A tryptophan just ahead of the two active-site cysteines was the most distinctive residue of the site on the target, a thioredoxin from Gammaproteobacteria.

The target sequence was: MAFARDAVAVEPEAASIAASEGWLLLEFGAPWCGHCIAAQPALQALADGQALAHVKVEDGKGRPLGRAFRVTLWPTVVLLHDGQERARVVRPRDSDDLGPLLAALARG

The starting design, a 90-residue minibinder, was: GLSREEIERELARLARELRRVIPASLADAVVEDVRTDIREDPDAVGYAVQIVMEFLHEHAGGAFSPETIARVDRIAEQVQRELIERAARQ

The two are predicted to dock like this:
């Protein structure tokens, strides 16, 4: 199952993300954030429909990974390939808002 | 590039707008938290929304309607956007 229901218990190191292989859907947010909750159906459809590895990271004060990715609003969803950012979307509401991610996946 | 005066002007705006939707003591406390974080790290102007929303979640979680929370989010986002834009112009 590609879609992650829960945030990872331990925040990944930035170096581990940079060393990842293949496509990775990296989501920053908080479980109580209304925009994050609203985005979940579309993100699930994308992750499952494209069989993407999905890592959900809880962000906030004192959490370095969100800072390293310059996350300013929740949710921010970053699409990486072999550790390199190819696209991102901020506060997507539905699948139409995920176009930049789909375009990047299509380019390979 | 933000001056101290520009930061304080936007924080004063944040306090005024928040006082319209949440209790004044809570509004002032969260703005002071934002001010403290920016003093410690000027890049914190870019995550004022996160500071505000996390503060409310920690200190008043569940006390406010979804509508009130959304209003706070919009206010904080407007202030954060202004701070980011001003910093980029300097």

All structures and outcomes here were computed by prediction, and none was measured in an experiment. Each trial altered the parent sequence, meaning the best design so far. At the start, the binder's third helix lay against target W32, L73 and W74, while its second and fourth helices formed salt bridges with target K61 and R91, respectively.

Trial 1 swapped E to L at position 54, where the glutamate had hydrogen-bonded to the backbone of target K61. The swap was predicted to weaken binding. Leucine rested against target W32, which apparently did not repay the lost bond.

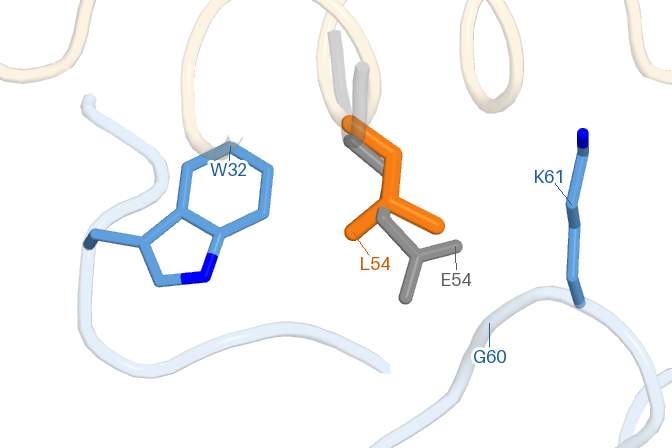
E to L at position 54, with the old side chain gray, the new one orange, and target W32, G60 and K61 blue. Throughout, dashed lines are the polar contacts of just the one model drawn; a bond that most other predictions lack is treated as absent in the text.

Trial 2 swapped A to V at position 48, a third-helix residue without lasting target contact. It scored level with the parent sequence, and valine likewise stayed off the target.

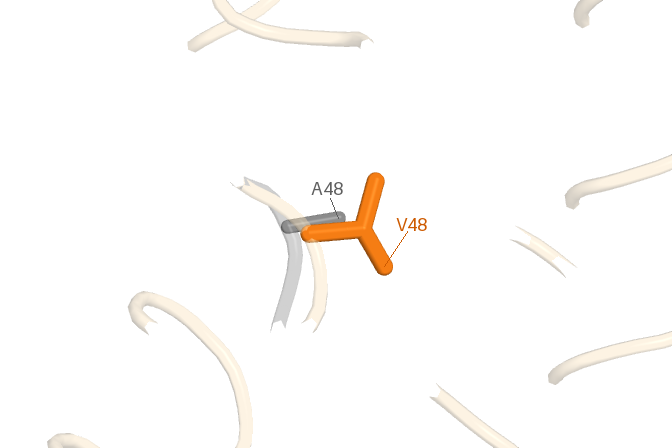
A to V at position 48, with no target residue near enough to draw.

Trial 3 swapped D to W at position 43, also out of steady contact. Predicted binding was essentially unchanged. The tryptophan found no partner, although binder E54 now leaned on target W74.

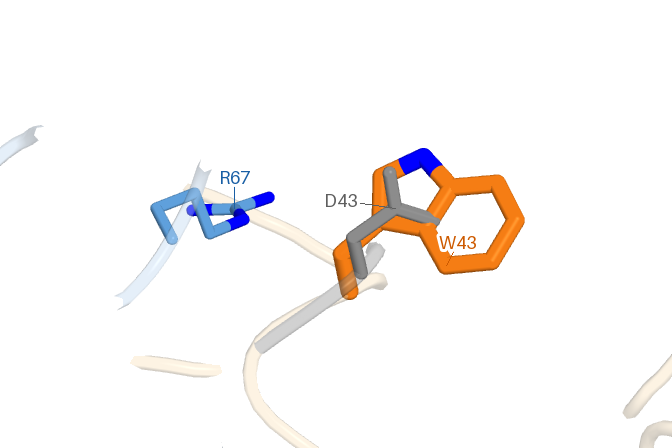
D to W at position 43, with target R67.

Trial 4 swapped H to Y at position 57, where histidine lay against target W32. The variant scored far below the parent sequence. Tyrosine kept that contact, but binder Q50 lost its hydrogen bond to the backbone of target V71, suggesting that the larger ring displaced the helix.

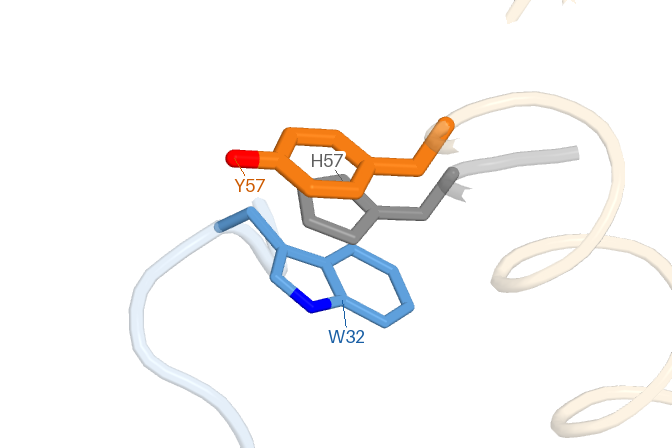
H to Y at position 57, beside target W32.

Trial 5 swapped H to R at position 57, at the same contact with target W32. This was predicted to destabilize the complex greatly. Arginine also reached the tryptophan and cost the same bond, so histidine's compactness may have mattered.

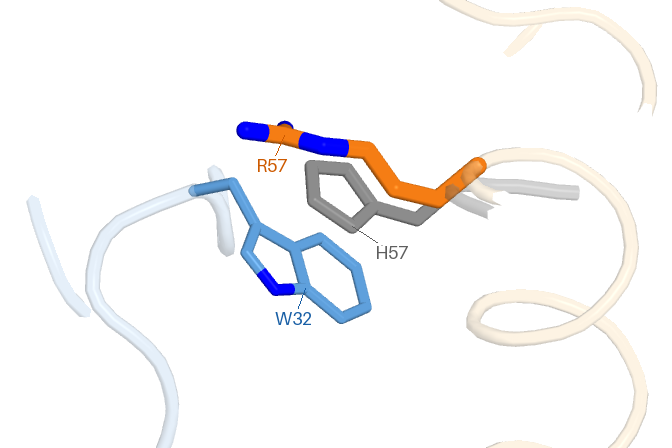
H to R at position 57, beside target W32.

Trial 6 combined Q to H at position 50 with D to Y at position 73. The glutamine had touched target W74 and hydrogen-bonded to target D59 and the V71 backbone, while the aspartate had paired with target R91. The design underperformed badly in silico. Histidine contacted target V71 through W74, bonding to W74 and the T72 backbone, and tyrosine met target H35. These gains probably failed to replace the original polar interactions, though neither swap was isolated.

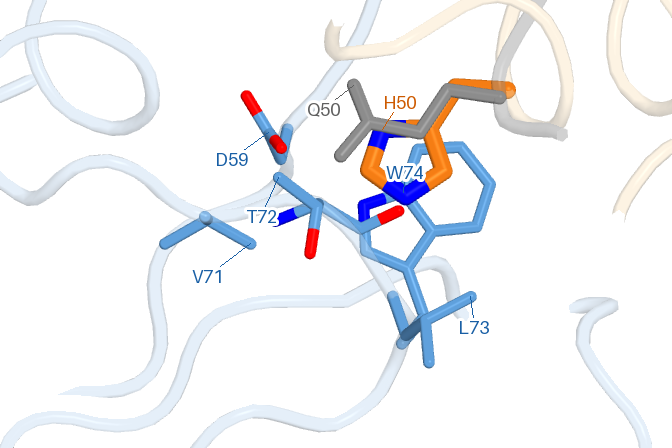
Q to H at position 50, with target D59, V71, T72, L73 and W74.

Trial 7 swapped E to T at position 54, again replacing the glutamate bonded to the target K61 backbone. It was predicted to strengthen binding and became the parent sequence. Threonine lay against target W32, as leucine had, so its smaller size or its hydroxyl may have made the difference.

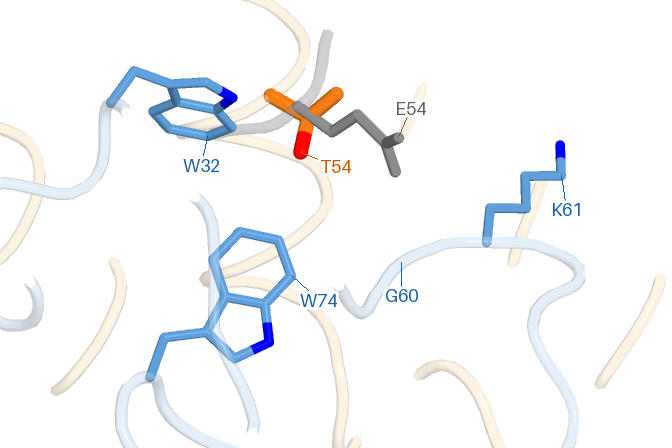
E to T at position 54, with target W32, G60, K61 and W74.

Trial 8 swapped V to I at position 49, M to A at position 53 and T to A at position 54. The valine had touched target L73, and the other two target W32. The variant scored far below the parent sequence and could not be placed reliably on the target. Trimming two side chains beside the tryptophan was a plausible but unproven cause.

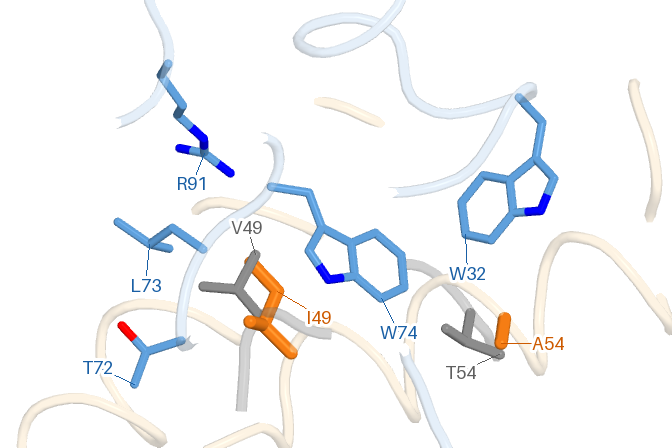
V to I at position 49 and T to A at position 54, with target W32, L73 and W74.

Trial 9 swapped V to Y at position 49, at the contact with target L73. It was predicted to destabilize the complex. Tyrosine covered target L73 and W74 and hydrogen-bonded to target R91. Despite further gains elsewhere, binder T54 left target W32 and binder D73 lost a bond to target H35, perhaps the cost of accommodating the ring.

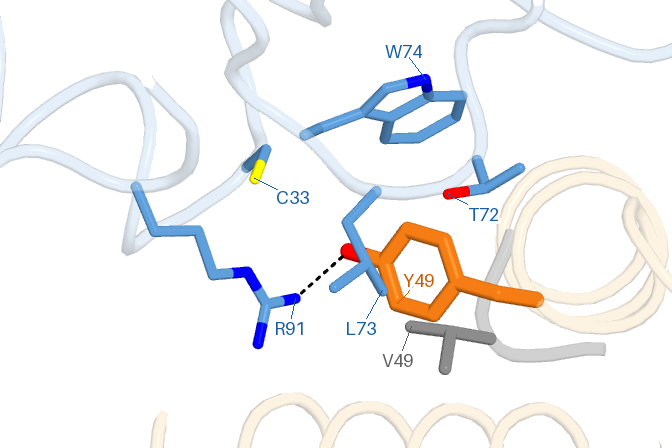
V to Y at position 49, with target L73, W74 and R91.

Trial 10 swapped G to Y at position 46, V to M at position 52 and T to E at position 54. The glycine had grazed target T72, the valine had no steady partner, and the threonine had touched target W32. The design underperformed in silico. Tyrosine and methionine added no contacts. Glutamate kept the tryptophan contact and regained the target K61 backbone, but binder Q50 lost its bond to target D59, which may have contributed.

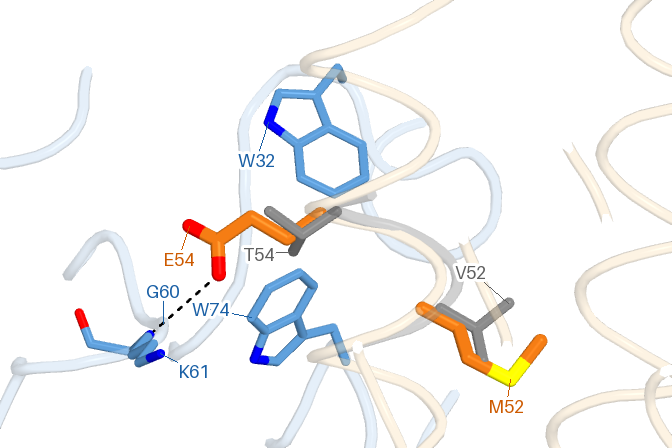
T to E at position 54 and V to M at position 52, with target W32, G60, K61 and W74.

Trial 11 swapped I to V at position 69, a fourth-helix residue outside the interface. It scored about the same as the parent sequence and formed no lasting contact.

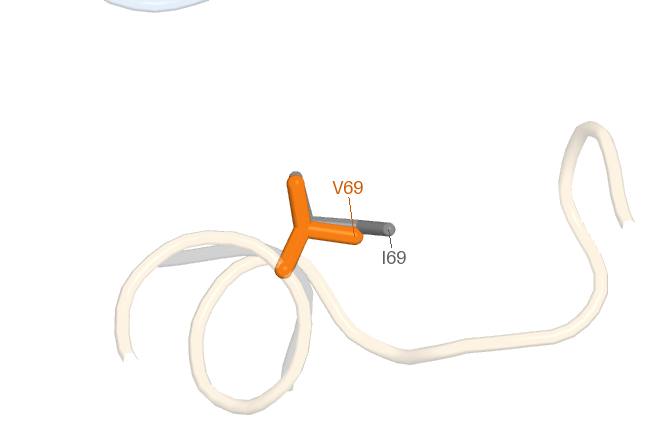
I to V at position 69, with no target residue in range.

Trial 12 combined D to Y at position 37, which had formed a salt bridge with target K61, and G to T at position 46, which had brushed target T72. Predicted binding hardly moved, and the parent sequence was retained. Tyrosine lay along the lysine, possibly offsetting the lost charge pair, while threonine remained peripheral.

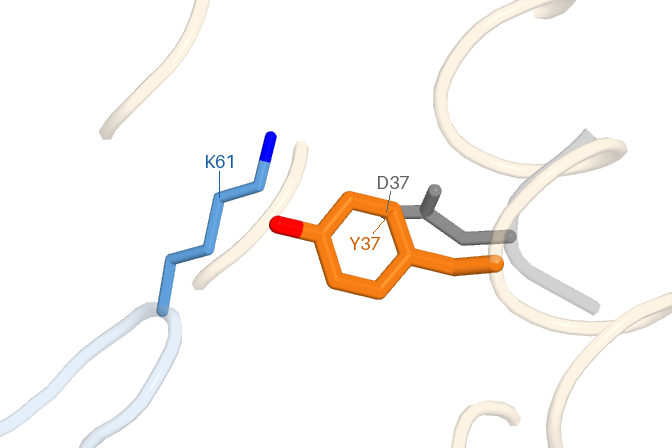
D to Y at position 37, beside target K61.

Trial 13 swapped Q to W at position 50 and T to I at position 54. The glutamine had engaged target D59, V71 and W74, and the threonine target W32. The pair was predicted to weaken binding sharply. Tryptophan contacted target G60, K61 and W74, and isoleucine target W32 and W74. The glutamine's hydrogen bonds were gone, and the added bulk may have fitted poorly.

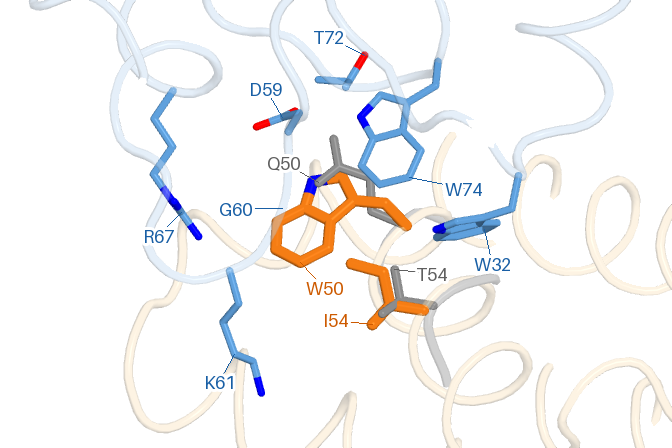
Q to W at position 50 and T to I at position 54, with target W32, G60, K61 and W74.

Trial 14 combined T to E at position 54, beside target W32, with Q to N at position 80, which had hydrogen-bonded to the target T72 backbone. It scored far below the parent sequence. Glutamate again bonded to the target K61 backbone, but asparagine, one methylene shorter than glutamine, only skimmed T72. Both swaps probably contributed.

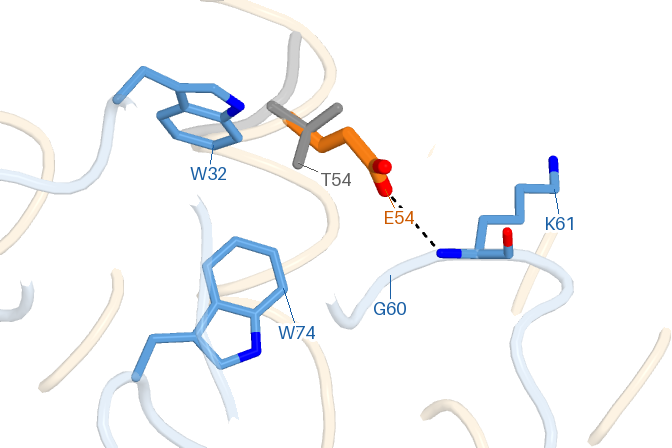
T to E at position 54, with target W32, G60, K61 and W74.

Trial 15 swapped V to I at position 49, against target L73. The variant underperformed in silico. Isoleucine kept that contact, but binder Y47 left target T72 and binder Q50 lost its bond to target V71, as though the extra carbon had nudged the helix.

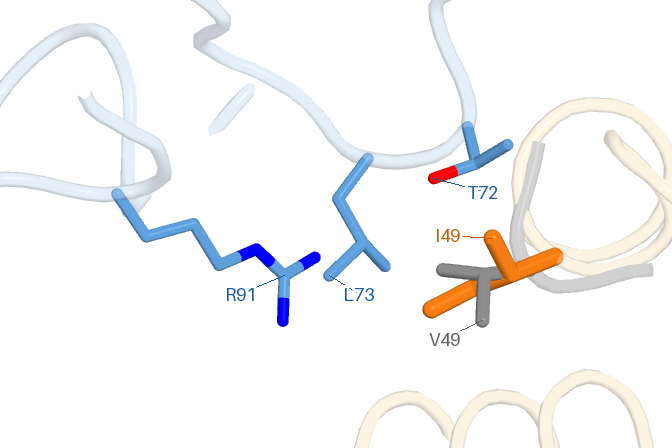
V to I at position 49, with target T72, L73 and R91.

Trial 16 swapped G to A at position 46 and Q to I at position 50. The glycine had grazed target T72, and the glutamine had engaged target D59, V71 and W74. Together the swaps were predicted to stabilize the complex, and both entered the parent sequence. Alanine stayed marginal, whereas isoleucine nestled among target G60, V71, T72 and W74. Some other contacts lapsed, but binder D33 gained a salt bridge with target K61. Well-fitted nonpolar packing may have outweighed the lost hydrogen bonds, although alanine could also have steadied the helix.

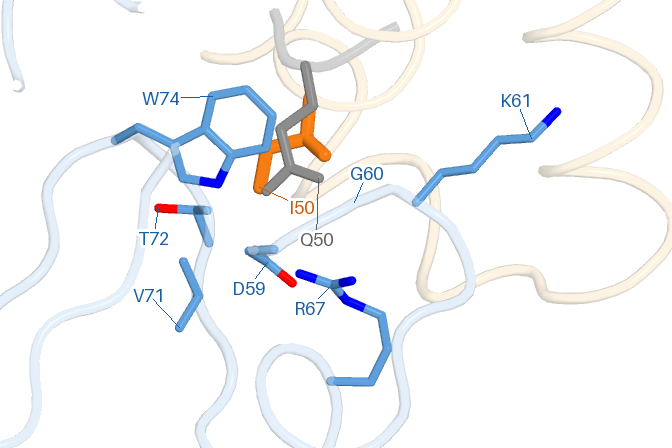
Q to I at position 50, with target G60, V71, T72 and W74.

Trial 17 swapped Q to T at position 80, the hydrogen-bond partner of the target T72 backbone. It scored below the parent sequence. Threonine made no steady contact and, like asparagine, was probably too short.

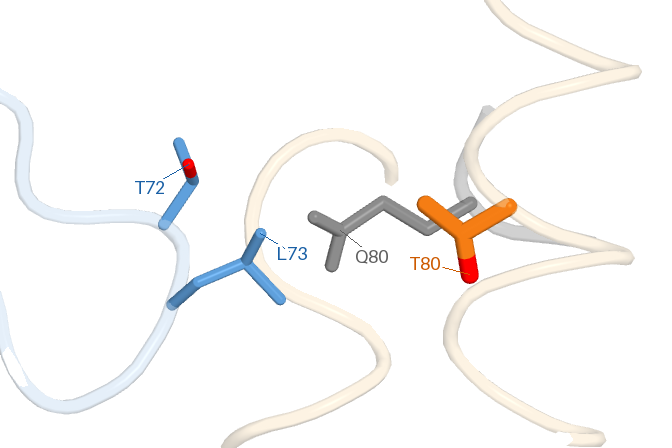
Q to T at position 80, with target T72 and L73.

Trial 18 swapped I to G at position 50, which had sat among target G60, V71, T72 and W74, and I to F at position 51, which had touched target K61. This was predicted to weaken binding. Phenylalanine kept the lysine contact, but glycine scarcely reached W74. New packing by binder Y47 and T54 apparently could not compensate.

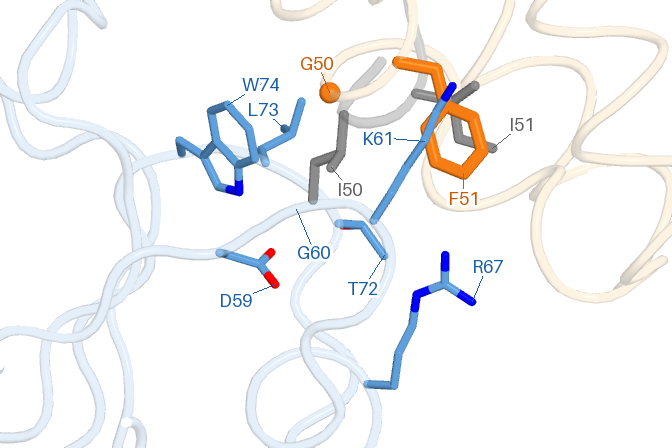
I to G at position 50 and I to F at position 51, with target G60, K61, T72 and W74.

Trial 19 swapped V to I at position 30, A to V at position 48 and V to Y at position 49. Of these, only position 49 had a steady partner, target L73. The design outperformed the parent sequence in silico, and all three swaps were kept. Positions 30 and 48 stayed off the target, while tyrosine again covered target L73 and W74 and bonded to target R91. Binder Y47 and M53 gained packing, although binder I50 left target V71 and binder E77 lost its salt bridge with target R91. Since this tyrosine had underperformed in trial 9, its value probably depended on the accompanying swaps or those inherited from trial 16.

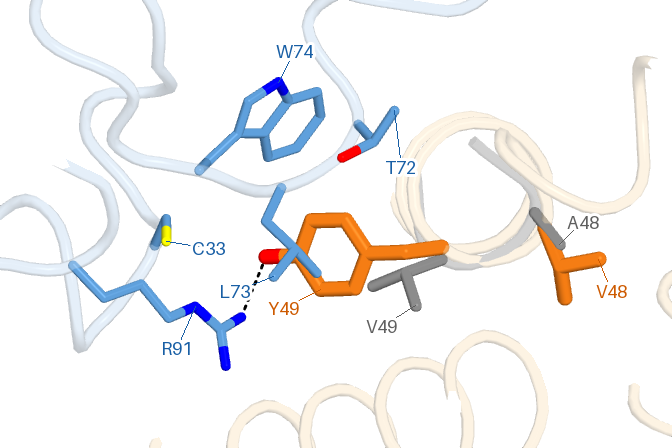
V to Y at position 49 and A to V at position 48, with target L73, W74 and R91.

That design was the best overall, scoring far above the start with a confidently predicted interface. It carried I30, A46, V48, Y49, I50 and T54, and its sequence was: GLSREEIERELARLARELRRVIPASLADAIVEDVRTDIREDPDAVAYVYIIVMTFLHEHAGGAFSPETIARVDRIAEQVQRELIERAARQ

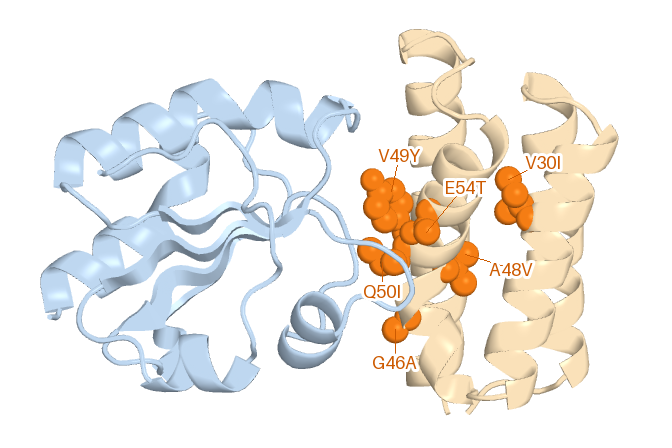
The final complex, with the target pale blue, the binder pale orange and the changed side chains as orange spheres.

The predictions thus favored a helix fitted closely to the target's loops. On the binder, this meant a medium-sized nonpolar residue at position 50 against target G60, T72 and W74, methionine at 53 across both target tryptophans, histidine at 57 on target W32, and a small polar threonine at 54, which ended up bonded to the target K61 backbone. Tyrosine at 47 covered target R67, V71 and T72, whereas tyrosine at 49 was favored only in combination. Around this core, glutamine at 80 reached the target T72 backbone, and aspartates at 33, 37 and 73 paired with target K61 and R91, though the charge at 37 appeared replaceable. The predictions disfavored larger residues at 57, leucine at 54, shorter residues at 80, and combinations placing an aromatic ring or glycine at 50. Single swaps outside the interface made little difference.